Supplementary note: mutations in a 73-residue minibinder against a cyclophilin-like domain-containing protein

The target is a cyclophilin-like domain-containing protein from Bacillota, and the sequence shown may be one domain of it.

Target sequence: MKYYINDTLVPVIWEDNASTRSLMEDVSEGDMVISMSRYGGNEQVGSLRKQYRSNDKQMTTHNGDIVLYNSNNLVVFYGSNSWAYTKLGKIDLPEQEVTDLLSNEDVIITIKK

Starting minibinder sequence: QRFPELMIRDEANRLIKEEIRRQSGGKLSEEEVQERAEEMAGKFNESEAYQADDGLSIKTKFEKFLKELEAQQ

Predicted starting complex, target first:
Amino acid sequence: MKYYINDTLVPVIWEDNASTRSLMEDVSEGDMVISMSRYGGNEQVGSLRKQYRSNDKQMTTHNGDIVLYNSNNLVVFYGSNSWAYTKLGKIDLPEQEVTDLLSNEDVIITIKK
Amino acid sequence: QRFPELMIRDEANRLIKEEIRRQSGGKLSEEEVQERAEEMAGKFNESEAYQADDGLSIKTKFEKFLKELEAQQ
Repeated sequence: MKYYINDTLVPVIWEDNASTRSLMEDVSEGDMVISMSRYGGNEQVGSLRKQYRSNDKQMTTHNGDIVLYNSNNLVVFYGSNSWAYTKLGKIDLPEQEVTDLLSNEDVIITIKK
Repeated sequence: QRFPELMIRDEANRLIKEEIRRQSGGKLSEEEVQERAEEMAGKFNESEAYQADDGLSIKTKFEKFLKELEAQQ
């Protein structure tokens, strides 16, 4: 799956779990476009159009972590937070580049096959 | 966009830190409070009180969690 922040393609190391497989099925049928909002200075969050299968586990996030929160929110971090999430993947870029991509404005995330 | 689930997460974290400060008599540094809050959040997230699909408020779930912890001690 290809992951875009606005018009920038970024490398993602995807988890292989029930959640990412369900996401991949939907993306195979059409691009997923999510309007994101900055929240709390640490994350971008966007509502998904449905509930996804989740398996939440306590974790501490770092820049680039991509998670499913409450089965229906896509969250990408540029800061640290500790809570129960389903990990979807991680942006494979240096932390400062992740911060530069995510901290300056609300972004649009696009996920393509 | 409104994210009520993030507000619930943030309220839970506020309750956790409040309890840690209460238990320590306010004598912990913010770093120490954060470390203990991460540990307690992990226990709370795995607890039956949090996991139950019963419609209770996050505050009520946290109060139930604390009672269960006391019963184990």

All structures and binding changes described here are computed by a model; none has been measured in an experiment.

Round 1 introduces two mutations into the starting design, Leu6 to Phe and Asn13 to Phe, both in the binder's first helix. In the baseline, Leu6 sits against the target's Tyr39, Val45 and Tyr69, while Asn13 lies against the target's Trp83. What the double mutant does to predicted binding, relative to the baseline, is reduce it by a large margin. The model no longer places the complex with confidence, so there are no new contacts to read. Two larger aromatic side chains may be too bulky for these positions, but the round cannot say which one matters. The starting design remains the baseline.

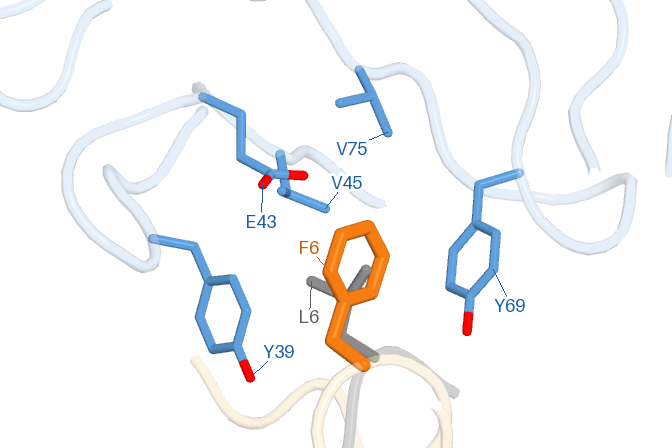
Close-up of Leu6 to Phe, with the old side chain in gray, the new one in orange and target residues including Tyr39, Val45 and Tyr69 in blue. Dashes in these pictures mark polar contacts in a single prediction; a bond that most other predictions lack is treated as absent in the text.

Round 2 changes Arg9 to Trp, again in helix 1. Arg9 forms a salt bridge with the target's Glu43, hydrogen-bonds to Tyr85, and rests against Asn81 and Trp83. When the Trp is introduced, the complex with the target is predicted to be much weaker, and no reliable placement emerges. A likely reason is charge: Trp is neutral and cannot pair with Glu43 as Arg does. The baseline is unchanged.

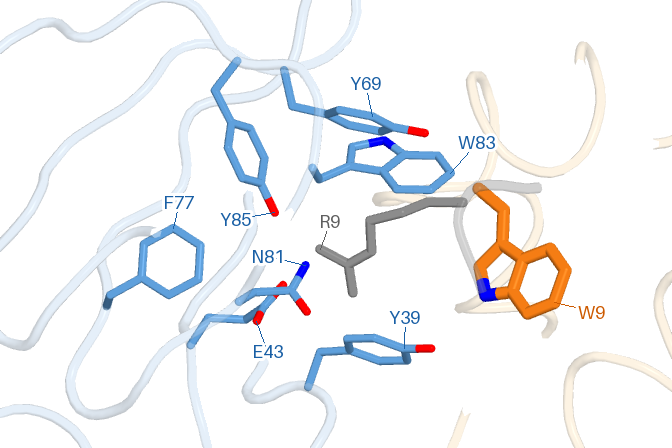
Close-up of Arg9 to Trp, with target residues including Glu43, Asn81, Trp83 and Tyr85.

Round 3 changes Met7 to Leu. In the starting design this helix 1 residue has only marginal contact with the target's Tyr39. The predicted effect of the mutation on binding is neutral. Leu7 keeps the same slight contact, which fits the exchange of one hydrophobic side chain for another of similar size where little depends on it. The mutation is not carried forward.

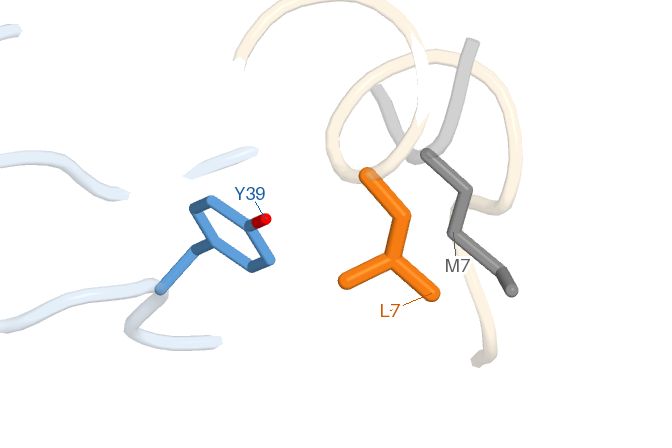
Close-up of Met7 to Leu beside the target's Tyr39.

Round 4 pairs Glu5 to Asp with Leu6 to Ala, on neighboring positions of helix 1. Glu5 lies against the target's Tyr69 and Asn70, and its backbone hydrogen-bonds to Tyr69; Leu6 covers Tyr39, Val45 and Tyr69. Carrying both mutations, the complex with the target appears far less stable than the baseline in the prediction, and its pose cannot be assigned with confidence. Both new side chains are shorter, so lost contact area is a plausible cause, though the pair does not show how much each change contributes. The starting design stays in place.

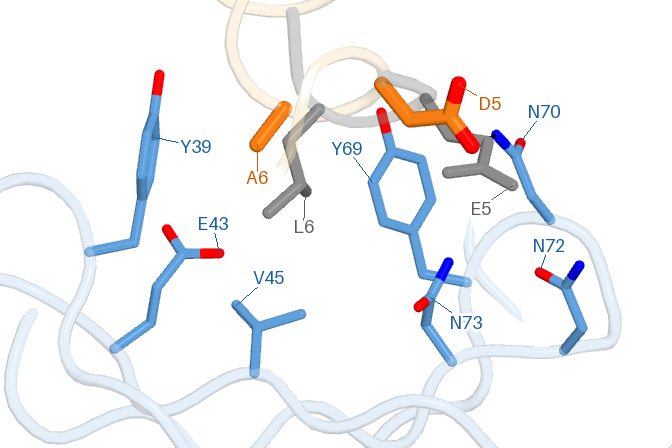
Close-up of Glu5 to Asp and Leu6 to Ala, with target residues including Tyr39, Val45, Tyr69 and Asn70.

Round 5 changes Asn45 to Tyr, in helix 2. Asn45 hydrogen-bonds to the target's Gln58 and touches Trp83 and Ala84. The predicted effect of Asn45 to Tyr is favorable for binding, by a clear margin. Tyr45 keeps its contacts with Trp83 and Ala84 and exchanges the Gln58 hydrogen bond for one to Asp56, which it also touches. Elsewhere, the binder's Met7 backbone gains a hydrogen bond to Tyr39, and the side chains of Asn13 and Gln34 gain hydrogen bonds to Ser82, Asn13 to its backbone; a few contacts by Glu5, Asp10 and Phe44 disappear. The larger aromatic ring, still able to hydrogen-bond, probably helps. The Tyr45 design becomes the baseline.

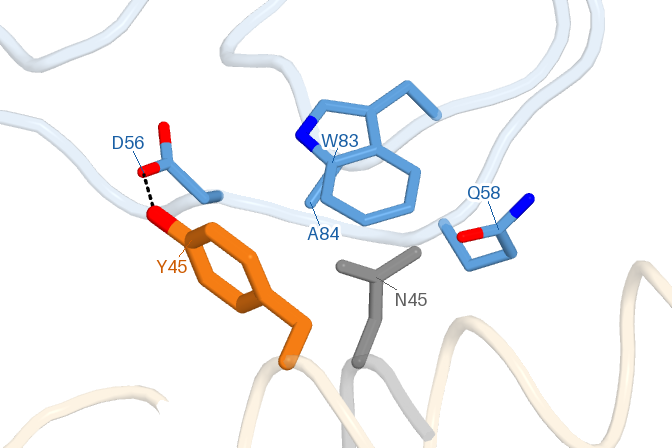
Close-up of Asn45 to Tyr, with the target's Asp56, Gln58, Trp83 and Ala84.

Round 6 returns to Leu6, now changed to Gly. Its side chain still covers the target's Tyr39, Val45 and Tyr69, and its backbone hydrogen-bonds to Tyr39. The predicted outcome of Leu6 to Gly is a severe loss of binding to the target, with no dependable pose. Gly has no side chain to fill the space beside these three residues, and here no second mutation clouds the reading. The Tyr45 design is kept.

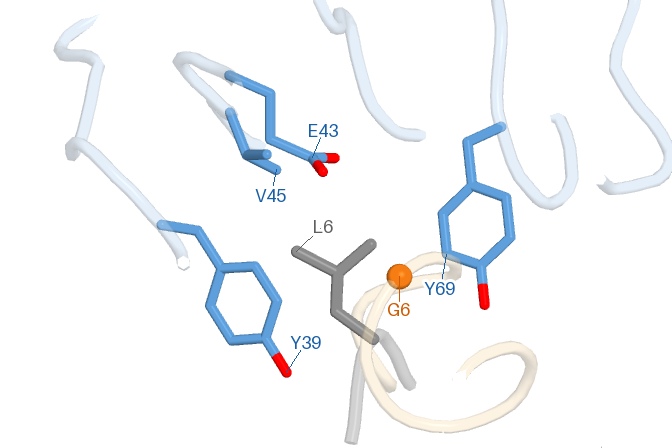
Close-up of Leu6 to Gly, with the variant laid onto the earlier design's pose near the target's Tyr39, Glu43, Val45 and Tyr69.

Round 7 changes the newly adopted Tyr45 to Leu. The Tyr hydrogen-bonds to the target's Asp56 and lies against Asp56, Trp83 and Ala84. What the Leu variant does to predicted binding, relative to the baseline, is reduce it greatly, and the model finds no confident arrangement. Leu is hydrophobic but cannot hydrogen-bond through its side chain, so losing the polar group is one likely reason. Tyr45 stays.

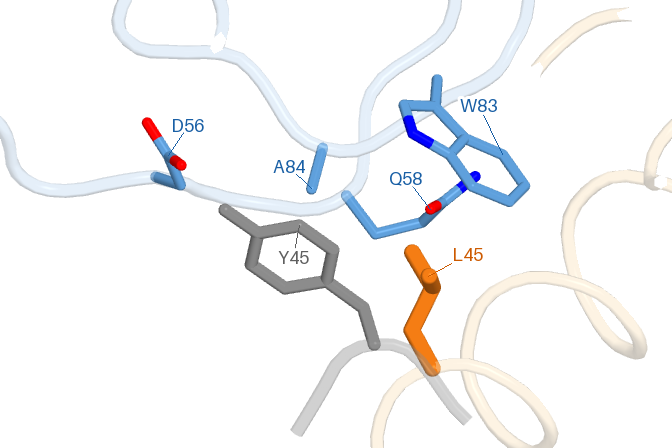
Close-up of Tyr45 to Leu, with the target's Asp56, Gln58, Trp83 and Ala84.

Round 8 changes Glu38 to Phe, near the start of the contacts made by helix 2. Glu38 hydrogen-bonds to the target's Thr60 and Ser82 and also touches Ser82. When Phe is introduced, the complex with the target is predicted to be much tighter. Phe38 lies against Gln58 and Met59, and its backbone hydrogen-bonds to Gln58; the hydrogen bond from the binder's Gln34 to Ser82 is lost. The gain probably reflects hydrophobic contact with Met59, which outweighs the polar contacts given up. Phe38 joins Tyr45 in the baseline.

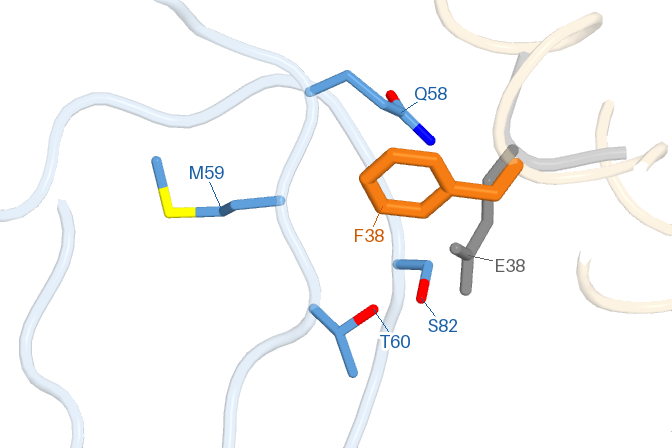
Close-up of Glu38 to Phe, with the target's Gln58, Met59, Thr60 and Ser82.

Round 9 changes Tyr45 to Phe, which removes only the hydroxyl group. As before, Tyr45 hydrogen-bonds to the target's Asp56 and touches Asp56, Trp83 and Ala84. The predicted effect on binding is strongly negative, and the pose is no longer confident. Since the aromatic ring is retained, the result suggests that the hydroxyl and its hydrogen bond matter here. The baseline keeps Tyr45 and Phe38.

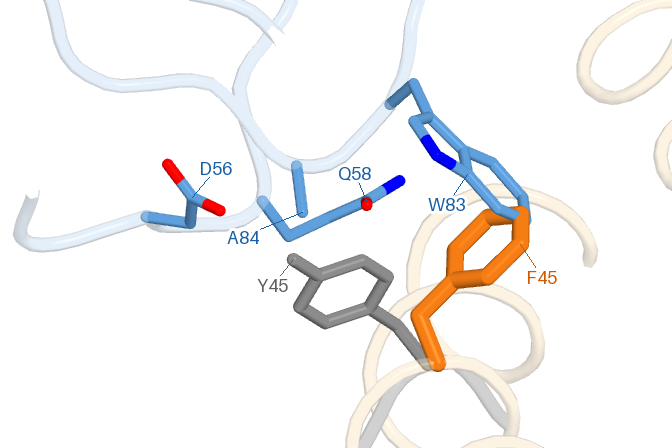
Close-up of Tyr45 to Phe, with the variant laid onto the earlier design's pose near the target's Asp56, Gln58, Trp83 and Ala84.

Round 10 combines Asn13 to Gln in helix 1 with Tyr45 to Gln in helix 2. Asn13 hydrogen-bonds to the backbone of the target's Ser82 and touches Trp83; Tyr45 has the Asp56, Trp83 and Ala84 contacts already described. Carrying both mutations, the complex with the target appears clearly more stable than the baseline in the prediction. Gln13 keeps the earlier contacts and adds a hydrogen bond to Asn81. Gln45 hydrogen-bonds to Gln58, Trp83 and the backbone of Ala84, while still touching Trp83 and Ala84. The binder's Ile16 also reaches Trp83, although hydrogen bonds made by Glu5, Leu6 and Arg9 are lost. The added polar contacts may explain the gain, but the two changes are not separated. Both are carried forward alongside Phe38.

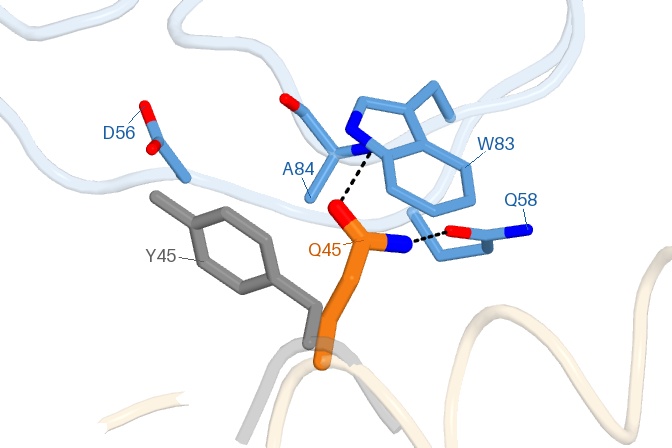
Close-up of Tyr45 to Gln, with the target's Asp56, Gln58, Trp83 and Ala84.

Round 11 changes Gln45 to Asp. Gln45 has the hydrogen bonds to the target's Gln58, Trp83 and Ala84 backbone just described. The predicted effect of Gln45 to Asp is highly unfavorable for binding. Asp45 touches only Ala84, and the binder's Tyr50 loses its contact with Trp83. Asp is shorter than Gln and negatively charged, so it probably cannot replace the lost polar contacts. Gln45 is retained.

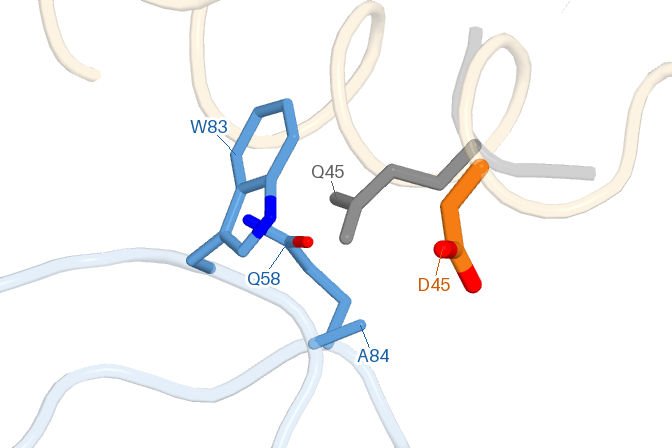
Close-up of Gln45 to Asp, with the target's Gln58, Trp83 and Ala84.

Round 12 pairs Ala41 to Leu with Gly42 to Lys in helix 2. Ala41 lies against the target's Trp83, and Gly42 only grazes Gln58. The predicted outcome of the pair is a large loss of binding to the target. Leu41 touches both Gln58 and Trp83, and the Lys42 backbone hydrogen-bonds to Gln58, yet contacts by the binder's Phe3, Met7 and Ile16 are lost. The added bulk may disturb the fit of the helix, but the round does not assign the loss to either mutation. Neither is kept.

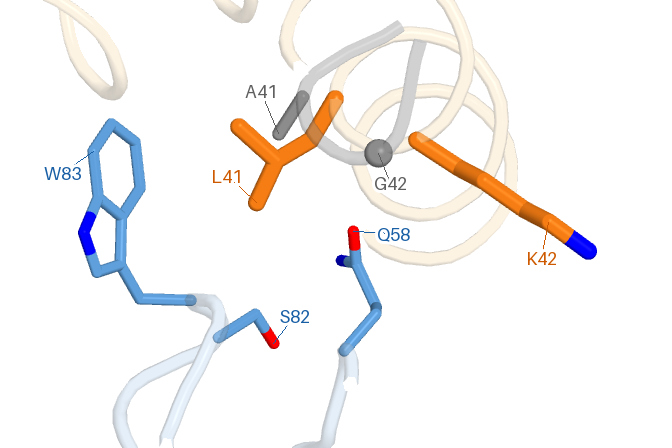
Close-up of Ala41 to Leu and Gly42 to Lys, with the target's Gln58, Ser82 and Trp83.

Round 13 changes Arg9 to Tyr. Arg9 still forms its salt bridge with the target's Glu43, hydrogen-bonds to Tyr85 and touches Asn81 and Trp83. What the Tyr variant does to predicted binding, relative to the baseline, is reduce it sharply. Tyr9 hydrogen-bonds to Glu43 and gathers contacts with Glu43, Tyr69, Phe77, Trp83 and Tyr85, but Phe3 loses Val45 and Gly46, and the binder's Asp10 comes close to Glu43, a like charge. Without the positive charge of Arg, Glu43 is probably poorly balanced. Arg9 remains.

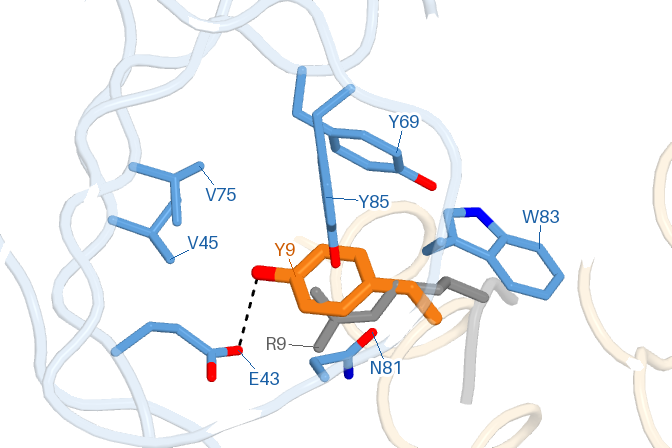
Close-up of Arg9 to Tyr, with target residues including Glu43, Tyr69, Trp83 and Tyr85.

Round 14 changes Gly42 to Arg, alone. Gly42 has only a marginal contact with the target's Gln58. When Arg is introduced, the complex with the target is predicted to be no different. Arg42 makes fuller contact with Gln58, but that apparently adds little, perhaps because the site is peripheral. Gly42 stays in the baseline.

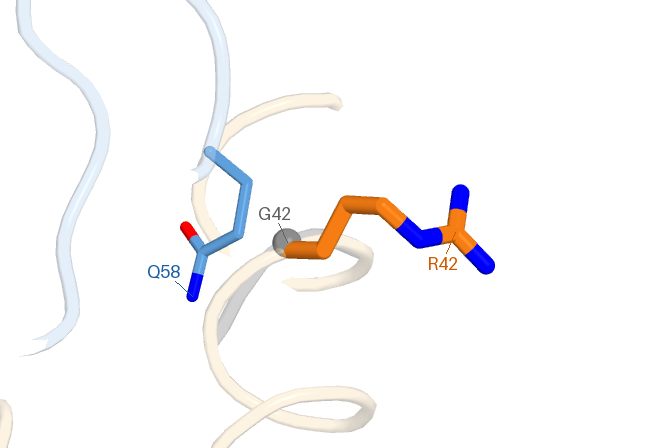
Close-up of Gly42 to Arg beside the target's Gln58.

Round 15 changes Ala41 to Ile, also alone. Ala41 rests against the target's Trp83. The predicted effect on binding is negative, by a clear margin. Ile41 touches Ser82 as well as Trp83, but the binder's Phe3, Ile16 and Phe38 each lose a contact, with Gly46, Trp83 and Ser82 respectively. The likely reason is size: a branched side chain may hold the helix slightly away from its best fit. Ala41 is retained.

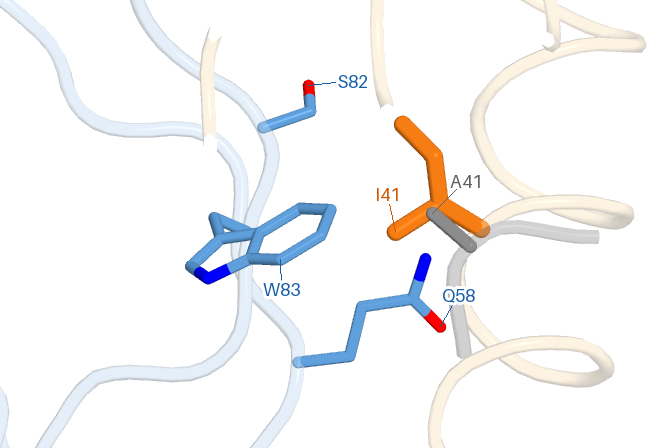
Close-up of Ala41 to Ile, with the target's Gln58, Ser82 and Trp83.

Round 16 changes Met7 to Gln. Met7 touches the target's Tyr39, and its backbone hydrogen-bonds to the same residue. Carrying Gln7, the complex with the target appears as stable as the baseline in the prediction. The backbone hydrogen bond survives while the side-chain contact goes, which suggests that the side chain contributes little. Met7 is kept.

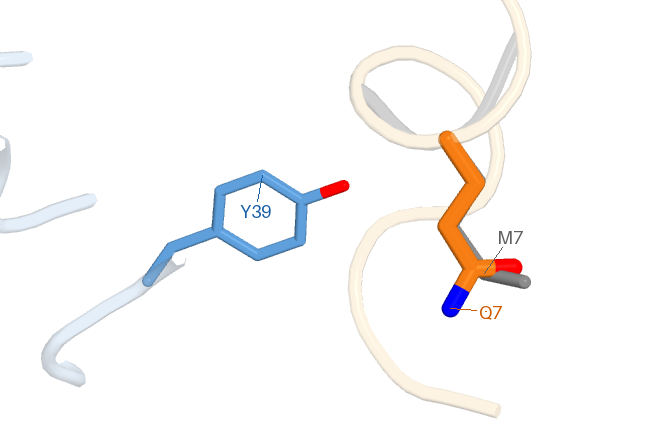
Close-up of Met7 to Gln beside the target's Tyr39.

The best design overall is therefore the one adopted in round 10, which differs from the start by Asn13 to Gln, Glu38 to Phe and Asn45 to Gln. Its binding is predicted to be far better than that of the starting design, and its modelled interface is confident.

Final minibinder sequence: QRFPELMIRDEAQRLIKEEIRRQSGGKLSEEEVQERAFEMAGKFQESEAYQADDGLSIKTKFEKFLKELEAQQ

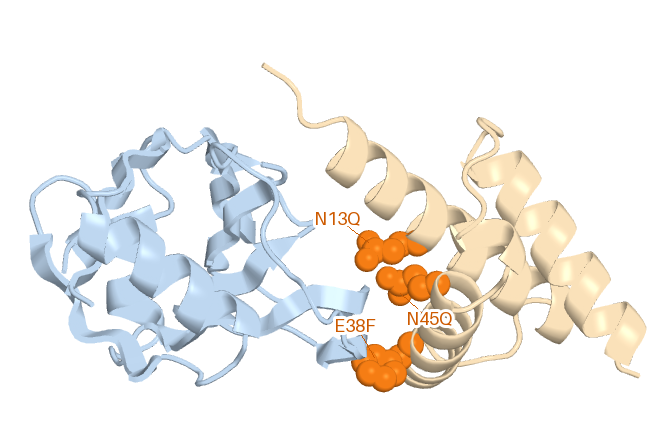
The whole final complex, with the target in pale blue, the binder in pale orange and the side chains that differ from the start as orange spheres.

Taken together, the predictions favor a binder that meets this target with two helices. On helix 1, position 6 needs a side chain that fills the space beside the target's Tyr39, Val45 and Tyr69. Leu does this, and Gly alone is heavily penalized; Ala and Phe also fare badly, but only alongside other mutations. Position 9 favors a positive charge facing Glu43, and neither aromatic replacement substitutes for Arg. Position 7 tolerates Met, Leu or Gln.

On helix 2, position 38 favors an aromatic, hydrophobic side chain against Gln58 and Met59 over a charged one. Position 45, beside Trp83 and Ala84, favors a side chain that combines reach with hydrogen bonding: Tyr improves on Asn, and Gln does well together with Gln13, whereas Leu, Phe and Asp are all strongly disfavored. Position 41 favors the small Ala against Trp83, since Ile alone weakens the prediction and Leu does so in a pair. Position 42 accepts Arg without benefit. At position 13, Gln appears in the best design, but its own contribution is unresolved. The predictions thus advise against removing the charge at position 9, emptying position 6, enlarging position 41, or giving up neutral hydrogen-bonding groups at position 45.